Student: The target is the protease inhibitor Inh from Burkholderiaceae, or possibly one domain of it. The site is a stretch of strands and loops mixing acidic and hydrophobic residues, and the binder is a 118-residue nanobody, numbered sequentially along its chain.

Target sequence: MKILKSIPLGCALIVFSHSVGAFSHSFNGEWDWRDAPISRTFSVDLKQHGRKLRGQYCAVAQNGNRVDCDDEENSNIEGDIDAAGQSATVSFSSFFGAKNGKAKIKMSDGRLIWHIIKNPTGGEFYAPSDAILDRH

Starting binder: QVQLQESGGGLVQAGGSLRLSCTTSGFTSGILLLSWFRQAPGEEREFVGRIVKRFDRTRYADSVKGRFTISRDNAKNTFYLQMNSLKTEDTAVYYCAAYDRRSGENYWGQGTQVTVSS

Backbone model:
Amino acid sequence: MKILKSIPLGCALIVFSHSVGAFSHSFNGEWDWRDAPISRTFSVDLKQHGRKLRGQYCAVAQNGNRVDCDDEENSNIEGDIDAAGQSATVSFSSFFGAKNGKAKIKMSDGRLIWHIIKNPTGGEFYAPSDAILDRH
Amino acid sequence: QVQLQESGGGLVQAGGSLRLSCTTSGFTSGILLLSWFRQAPGEEREFVGRIVKRFDRTRYADSVKGRFTISRDNAKNTFYLQMNSLKTEDTAVYYCAAYDRRSGENYWGQGTQVTVSS
Repeated sequence: MKILKSIPLGCALIVFSHSVGAFSHSFNGEWDWRDAPISRTFSVDLKQHGRKLRGQYCAVAQNGNRVDCDDEENSNIEGDIDAAGQSATVSFSSFFGAKNGKAKIKMSDGRLIWHIIKNPTGGEFYAPSDAILDRH
Repeated sequence: QVQLQESGGGLVQAGGSLRLSCTTSGFTSGILLLSWFRQAPGEEREFVGRIVKRFDRTRYADSVKGRFTISRDNAKNTFYLQMNSLKTEDTAVYYCAAYDRRSGENYWGQGTQVTVSS
């Protein structure tokens, strides 16, 4: 008496779900100076491609009498991320015609630290000298 | 050029709510920021709050924070000031102002009266 041979293996589609690890050092995204003085706003939108960093800031001063922002997707921040991946030195311009500014952007404890190294010239600018920004 | 018109003002009792509207028309594509200001009799015009077009970032004066909310409806070219928990100190003419990138200037509405009684 021979017992039933092998149950056919059902087609179980084992879908491999790939978990993508979090990129803790990513500069990508929208960053906002939440502790800004009431008269000011400063936000930065950053895009990282390899070691290149590009972005656009929006800076408001004087309760809205100075709006150093753009209504298009035009970048005004551009630079390189350092070899350790935790900071970048960027060149920046204002939307009021100031050019050749330099800033340091650092990642620290999940927050973005903005510091102007060299003021842009040839126009006005309203980006703060220093800001600590949170991811929006 | 940009044109603005406020509406929705009126008389309300303290503790009540009111929603103001600011309808924008004309050359609205250049608006980067919309602000609300208010002016009580004999006082300077004071900042109430603003919304920046990019990411709809809002900021409010401390005197209204948590009670007032700015929002927008792009389909209607309209911005709103929702005013809750109104106080007699909120009595003023309320103005909206739109910052236009091309001119580098704010354009103002005519204002709407808000009166908060007792």

What are we judging candidates on?

Tutor: Every structure here is predicted, and every outcome is computed from the modelled interface rather than measured. Each candidate mutates the incumbent, the best binder so far, and is compared with it.

Student: In CDR1, binder Leu32 rests against target Val67, Cys69 and Asp71. In CDR2, Arg57 salt-bridges target Asp32 and hydrogen-bonds to His136. Rate p.Leu32Tyr/p.Arg57Leu: helps, hurts, or neutral?

Tutor: It hurts predicted binding. Tyr32 loses target Cys69, and Leu57 still touches Asp32 but forms neither polar bond. Losing the charge pair is a plausible cause, though either mutation could contribute.

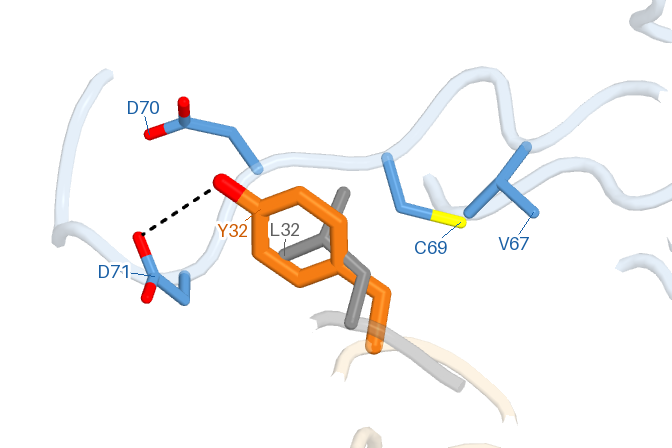
Binder p.Leu32Tyr, with the old side chain gray, the new one orange, and target Val67, Cys69, Asp70 and Asp71 blue. Dashes in these pictures mark polar contacts in a single prediction; the text follows the consensus of the predictions, so the two can differ.

Student: In CDR2, Val52 grazes target Cys58 and Val60, and Arg59 hydrogen-bonds to the target backbone at Ala36. Does the p.Val52Met/p.Arg59Phe variant lose affinity?

Tutor: No, predicted affinity is preserved, and the incumbent stays. Met52 meets target Val60 and Phe59 meets Thr41, while binder Arg50 loses both partners. New packing may offset lost hydrogen bonds.

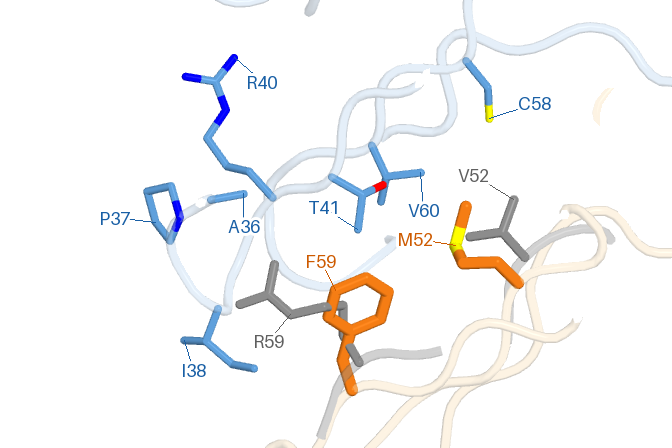
Binder p.Val52Met/p.Arg59Phe beside target Ala36, Thr41, Cys58 and Val60.

Student: In CDR3, Tyr99 leans on target Val67, and Asn106 hydrogen-bonds to target Asn65. For p.Tyr99Met/p.Asn106Thr, which way does binding move?

Tutor: Downward: predicted binding deteriorates. The binder cannot be placed reliably, so contacts cannot tell us which mutation matters.

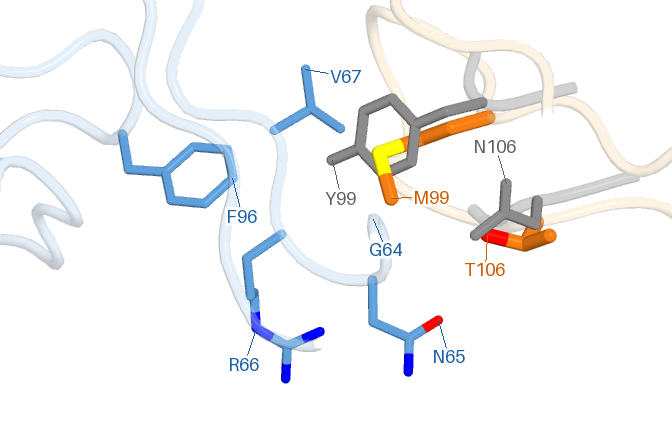
Binder p.Tyr99Met/p.Asn106Thr near target Asn65, Val67 and Phe96.

Student: Ser29 in CDR1 only brushes target Asp71. If the binder carried p.Ser29Arg, would binding get stronger?

Tutor: No, it is predicted to stay about the same, so Ser29 remains. Arg29 forms salt bridges with target Asp71 and Glu72, but these may only repay the cost of ordering and desolvating a long, charged side chain.

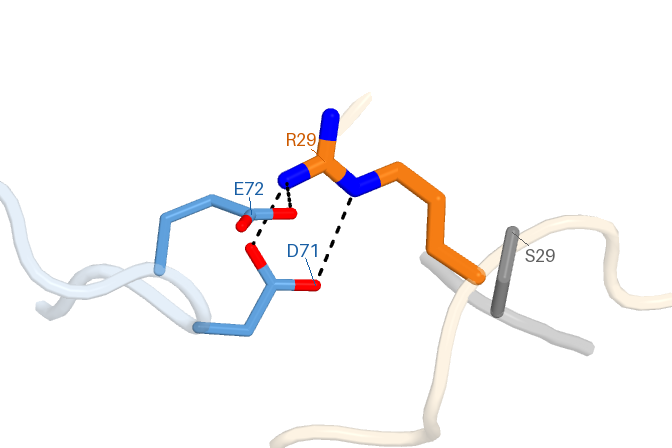
Binder p.Ser29Arg with target Asp71 and Glu72.

Student: Leu33 in CDR1 nestles against target Val60, Gly64 and Val67. Does p.Leu33Trp help, hurt, or make no difference?

Tutor: It hurts badly in the prediction, and no dependable pose emerges. This small hydrophobic patch probably suits leucine better than a bulky ring.

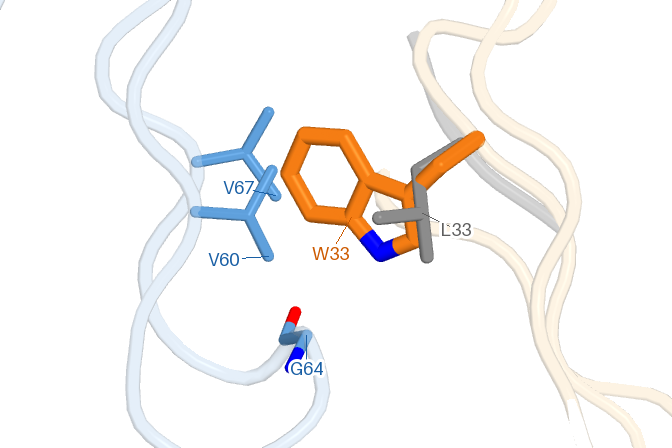
Binder p.Leu33Trp laid onto the incumbent's pose, with target Val60, Gly64 and Val67.

Student: Back to binder Tyr99, which lies against target Val67. Does p.Tyr99Ile alone lose affinity?

Tutor: Yes, predicted affinity falls, and the binding geometry is uncertain. Isoleucine and the earlier methionine are both hydrophobic, so tyrosine may offer something more, such as its flat ring.

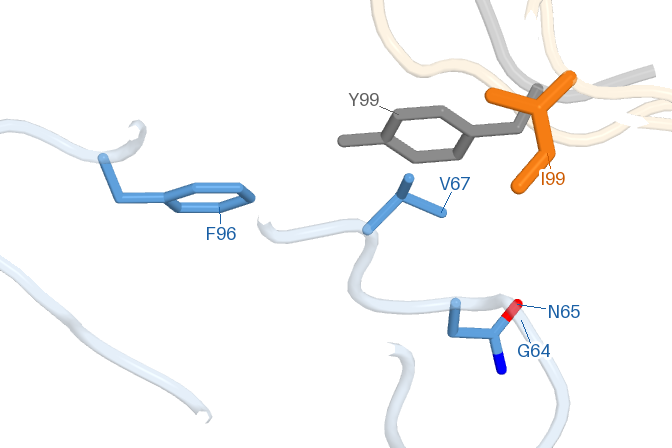
Binder p.Tyr99Ile near target Gly64, Asn65, Val67 and Phe96.

Student: Binder Leu32 touches target Val67, Cys69 and Asp71, while Leu33 covers target Val60, Gly64 and Val67. Indicate the direction of any change for p.Leu32Phe/p.Leu33Asp.

Tutor: Steeply downward in computed binding, with no trustworthy pose. Burying aspartate against valines is likely costly, although the phenylalanine's share is unknown.

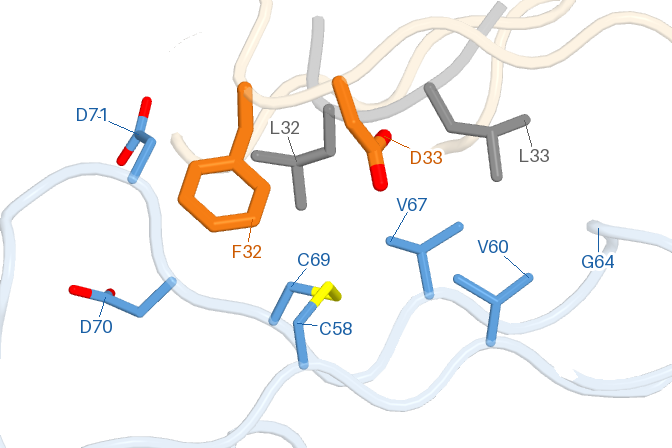
Binder p.Leu32Phe/p.Leu33Asp with target Val60, Val67, Cys69 and Asp71.

Student: Binder Leu33 has that same patch, whereas Arg101 in CDR3 has no consistent partner. Would p.Leu33Tyr/p.Arg101Trp strengthen binding?

Tutor: No, it is expected to weaken greatly, and the binder's placement is unresolved. Crowding at position 33 would fit, but Trp101 may also contribute.

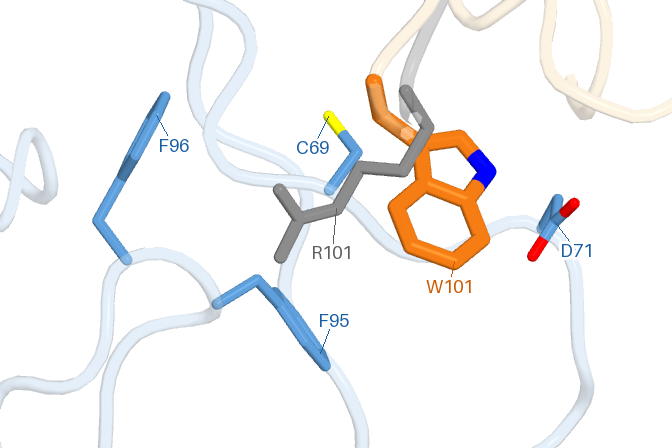
Binder p.Arg101Trp laid onto the incumbent's pose, near target Cys69, Asp71, Phe95 and Phe96.

Student: With binder Leu33 on the target's valines and Arg59 bonded to the backbone of target Ala36, how do you rate p.Leu33Trp/p.Arg59Trp?

Tutor: It hurts predicted binding severely, again without a reliable pose. Trp33 is very damaging alone, so this says little about Trp59.

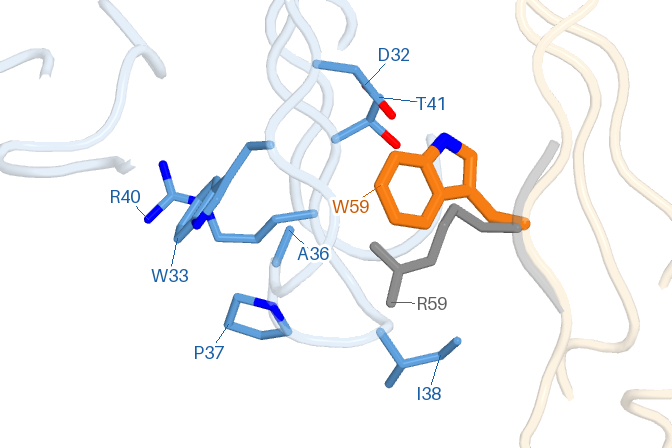
Binder p.Arg59Trp laid onto the incumbent's pose, near target Ala36, Ile38 and Thr41.

Student: In CDR2, Arg50 hydrogen-bonds to target Thr41 and the backbone of Ile38 and Arg40, and touches Val60. Binder Arg54 salt-bridges target Asp45 and bonds to Gln56. Does p.Arg50Tyr/p.Arg54Lys lose affinity?

Tutor: No, it gains predicted affinity and becomes the incumbent. Tyr50 lies against target Thr41, Val60, Asn63 and Gly64, while Lys54 keeps Gln56 but loses Asp45. The backbone of binder Gly30 gains a bond to target Asp71. With several polar bonds lost, the contacts do not readily explain the gain.

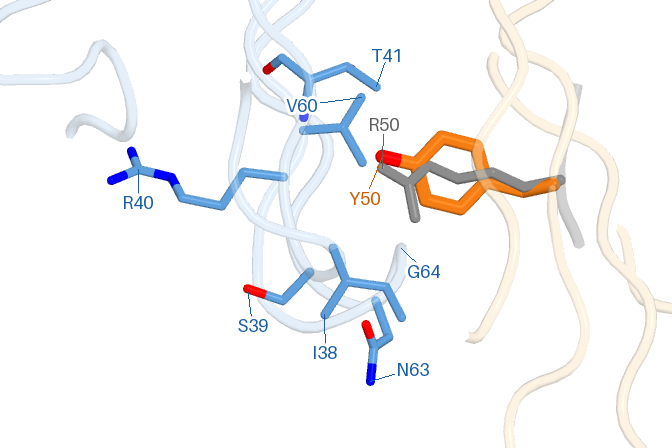
Binder p.Arg50Tyr among target Ile38, Thr41, Val60, Asn63 and Gly64.

Student: Binder Arg101 now salt-bridges target Asp70, and Leu33 still covers target Val60, Gly64 and Val67. Which direction does binding take with p.Leu33Phe/p.Arg101Tyr?

Tutor: Downward: modelled binding deteriorates. Phe33 keeps the patch and adds target Asn63, but binder Tyr50 loses Val60 and Gly64, suggesting competition for space. Tyr101 trades the salt bridge for a hydrogen bond to target Asp71, another possible cost.

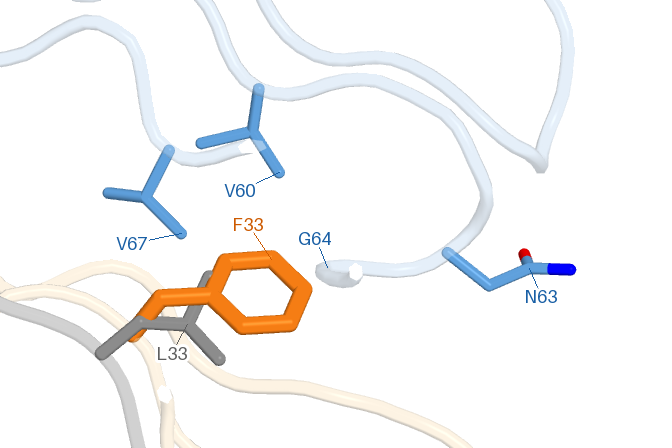
Binder p.Leu33Phe with target Val60, Asn63, Gly64 and Val67.

Student: Binder Tyr50 contacts target Thr41, Val60, Asn63 and Gly64. Would the reversion p.Tyr50Arg make binding stronger?

Tutor: Yes, it is predicted to get stronger, and this becomes the incumbent. Arg50 recovers its bonds to target Thr41 and the Ile38 and Arg40 backbone, a loop that seems to suit arginine's several hydrogen-bond donors. Only p.Arg54Lys now differs from the start, so the earlier gain appears to belong to lysine.

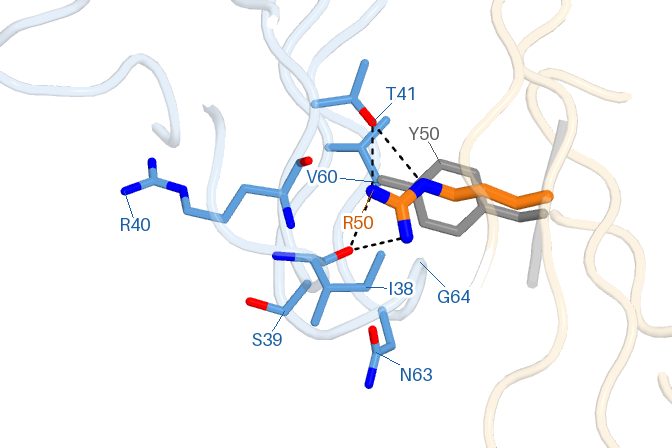
Binder p.Tyr50Arg among target Ile38, Arg40, Thr41 and Val60.

Student: In this incumbent, binder Arg101 forms salt bridges with target Asp70, Asp71 and Glu72. Rate p.Arg101Lys: helps, hurts, or neutral?

Tutor: It hurts, by the prediction. Lys101 only skims that acidic loop. The charge is unchanged, so the shorter side chain may struggle to reach the carboxylates in this particular setting.

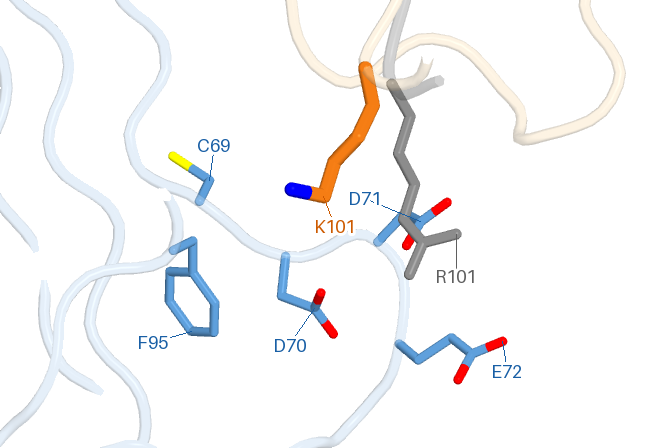
Binder p.Arg101Lys beside target Asp70, Asp71 and Glu72.

Student: Binder Ser29 grazes target Asp71. Binder Arg59 now bonds to the target backbone at Ala36, Pro37 and Arg40 and rests on Ile38. Does p.Ser29Asp/p.Arg59Glu lose affinity?

Tutor: Yes, the predicted loss is large. Asp29 remains peripheral, and Glu59 cannot donate those hydrogen bonds and hardly reaches the target. Both add negative charge near an acidic surface, so repulsion is plausible.

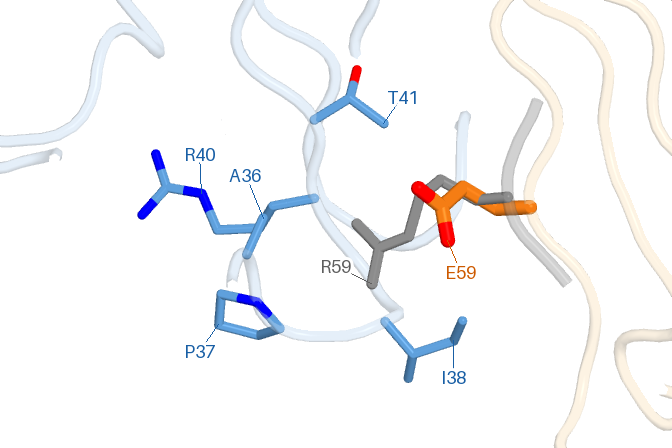
Binder p.Arg59Glu near target Ala36, Pro37, Ile38 and Arg40.

Student: Phe55 in CDR2 touches target Glu30, Ser43 and Asp45, while binder Arg101 pairs with target Asp70, Asp71 and Glu72. For p.Phe55Trp/p.Arg101Lys, indicate the direction of any change.

Tutor: Sharply upward: predicted binding improves, and both mutations enter the incumbent. Trp55 spreads across two target strands, over Ser43 to Asp45 and Gln56 to Cys58. Lys101 bridges target Asp70 and Asp71, and binder Lys54 reaches Asp71 and the Glu72 backbone. Since p.Arg101Lys alone is unfavorable, the broader ring probably drives the gain.

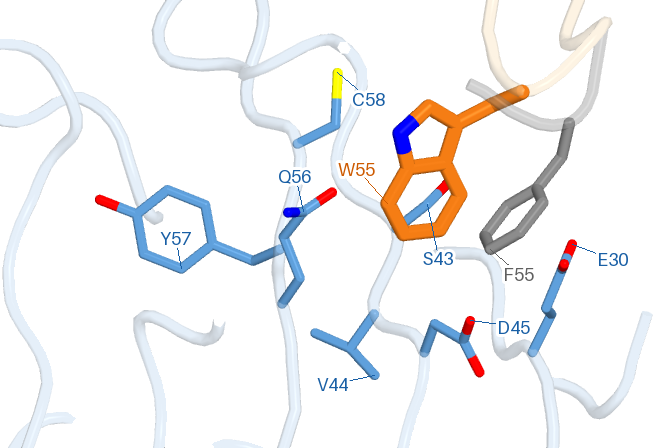
Binder p.Phe55Trp with target Ser43, Val44, Asp45, Gln56, Tyr57 and Cys58.

Student: Binder Gly30 scarcely meets target Asp71, and Arg59 still holds the target backbone at Ala36, Pro37 and Arg40. Would p.Gly30Ser/p.Arg59Val bind more strongly?

Tutor: No, computed binding stays about the same, and the incumbent stands. Ser30 remains marginal, while Val59 keeps only the contact with target Ile38. Those backbone bonds therefore seem dispensable here.

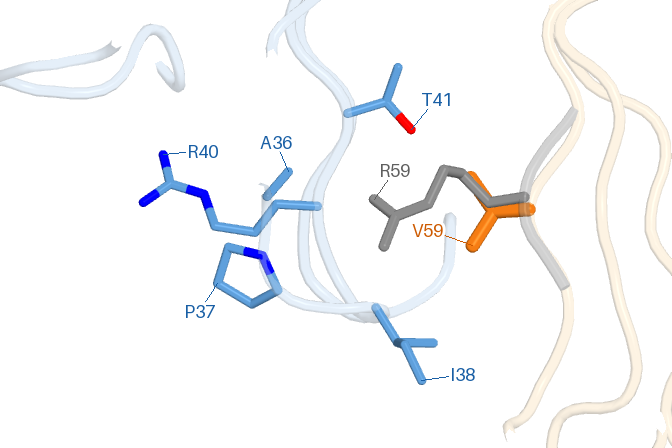
Binder p.Arg59Val beside target Ala36, Pro37, Ile38 and Arg40.

Student: Binder Val52 now sits against target Cys58, with Arg59 on the target loop around Ile38. Is p.Val52Trp/p.Arg59Leu helpful, harmful, or neutral?

Tutor: Harmful to predicted binding. Trp52 keeps target Cys58 and Leu59 meets Asp32 and Thr41, but the binder shifts: its Leu32 loses target Val67, and its Leu33 loses Val60 and Gly64. Tryptophan's bulk may lever them away, though it is not tested alone.

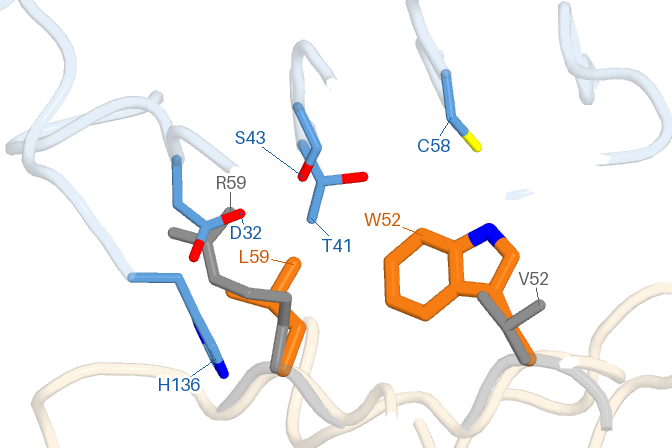
Binder p.Val52Trp/p.Arg59Leu with the incumbent laid onto the new pose, near target Asp32, Thr41 and Cys58.

Student: Ser35 in CDR1 lightly touches target Asn63, and binder Arg59 bonds to the target backbone at Ala36, Pro37 and Arg40. Does p.Ser35Gly/p.Arg59Lys lose affinity?

Tutor: Yes, predicted affinity drops greatly. Gly35 has no stable partner, Lys59 retains only target Ala36 and Ile38, and binder Val52, Lys54 and Trp55 each lose some packing. Because other candidates tolerate losing Arg59, glycine may be loosening the binder's structure, but neither mutation is isolated.

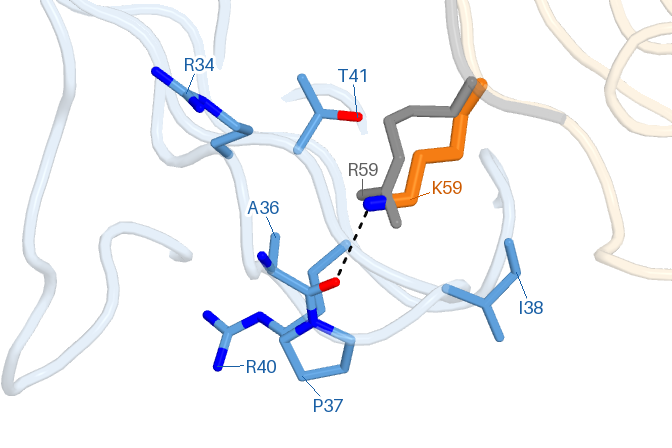
Binder p.Arg59Lys near target Ala36, Pro37, Ile38 and Arg40.

Student: Which design is best overall?

Tutor: The incumbent carrying p.Arg54Lys/p.Phe55Trp/p.Arg101Lys. It is predicted to bind far better than the start, with a confidently modelled interface.

Final binder: QVQLQESGGGLVQAGGSLRLSCTTSGFTSGILLLSWFRQAPGEEREFVGRIVKKWDRTRYADSVKGRFTISRDNAKNTFYLQMNSLKTEDTAVYYCAAYDKRSGENYWGQGTQVTVSS

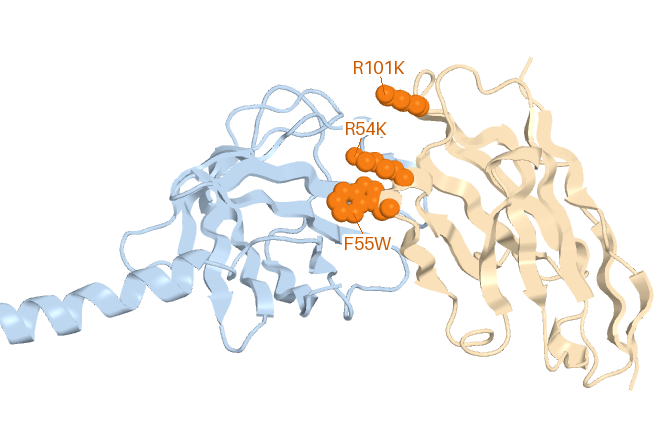
The whole final complex, with the target pale blue, the binder pale orange, and the side chains of p.Arg54Lys/p.Phe55Trp/p.Arg101Lys as orange spheres.

Student: So what does this target want from a binder?

Tutor: The predictions favor well-fitted hydrophobic packing bordered by positive charge. For packing, they favor the binder's broad Trp55 across the target strands, Leu33 on target Val60, Gly64 and Val67, and Leu32 and aromatic Tyr99 against that same Val67.

Around these, they favor binder Arg50 donating hydrogen bonds to the target loop at Ile38 and Arg40, Lys54 reaching target Gln56 and Glu73, and Arg57 pairing with target Glu30 and Asp32. A basic residue at binder position 101 complements target Asp70 and Asp71, though lysine shows no advantage of its own. Binder position 59 can accept some hydrophobic replacements.

The predictions disfavor aromatic rings at binder position 33 and aliphatic replacements for Tyr99. On the weaker evidence of paired mutations, they also disfavor acidic residues at 29, 33 or 59, loss of Arg57, tryptophan at 52, and glycine at 35 together with lysine at 59.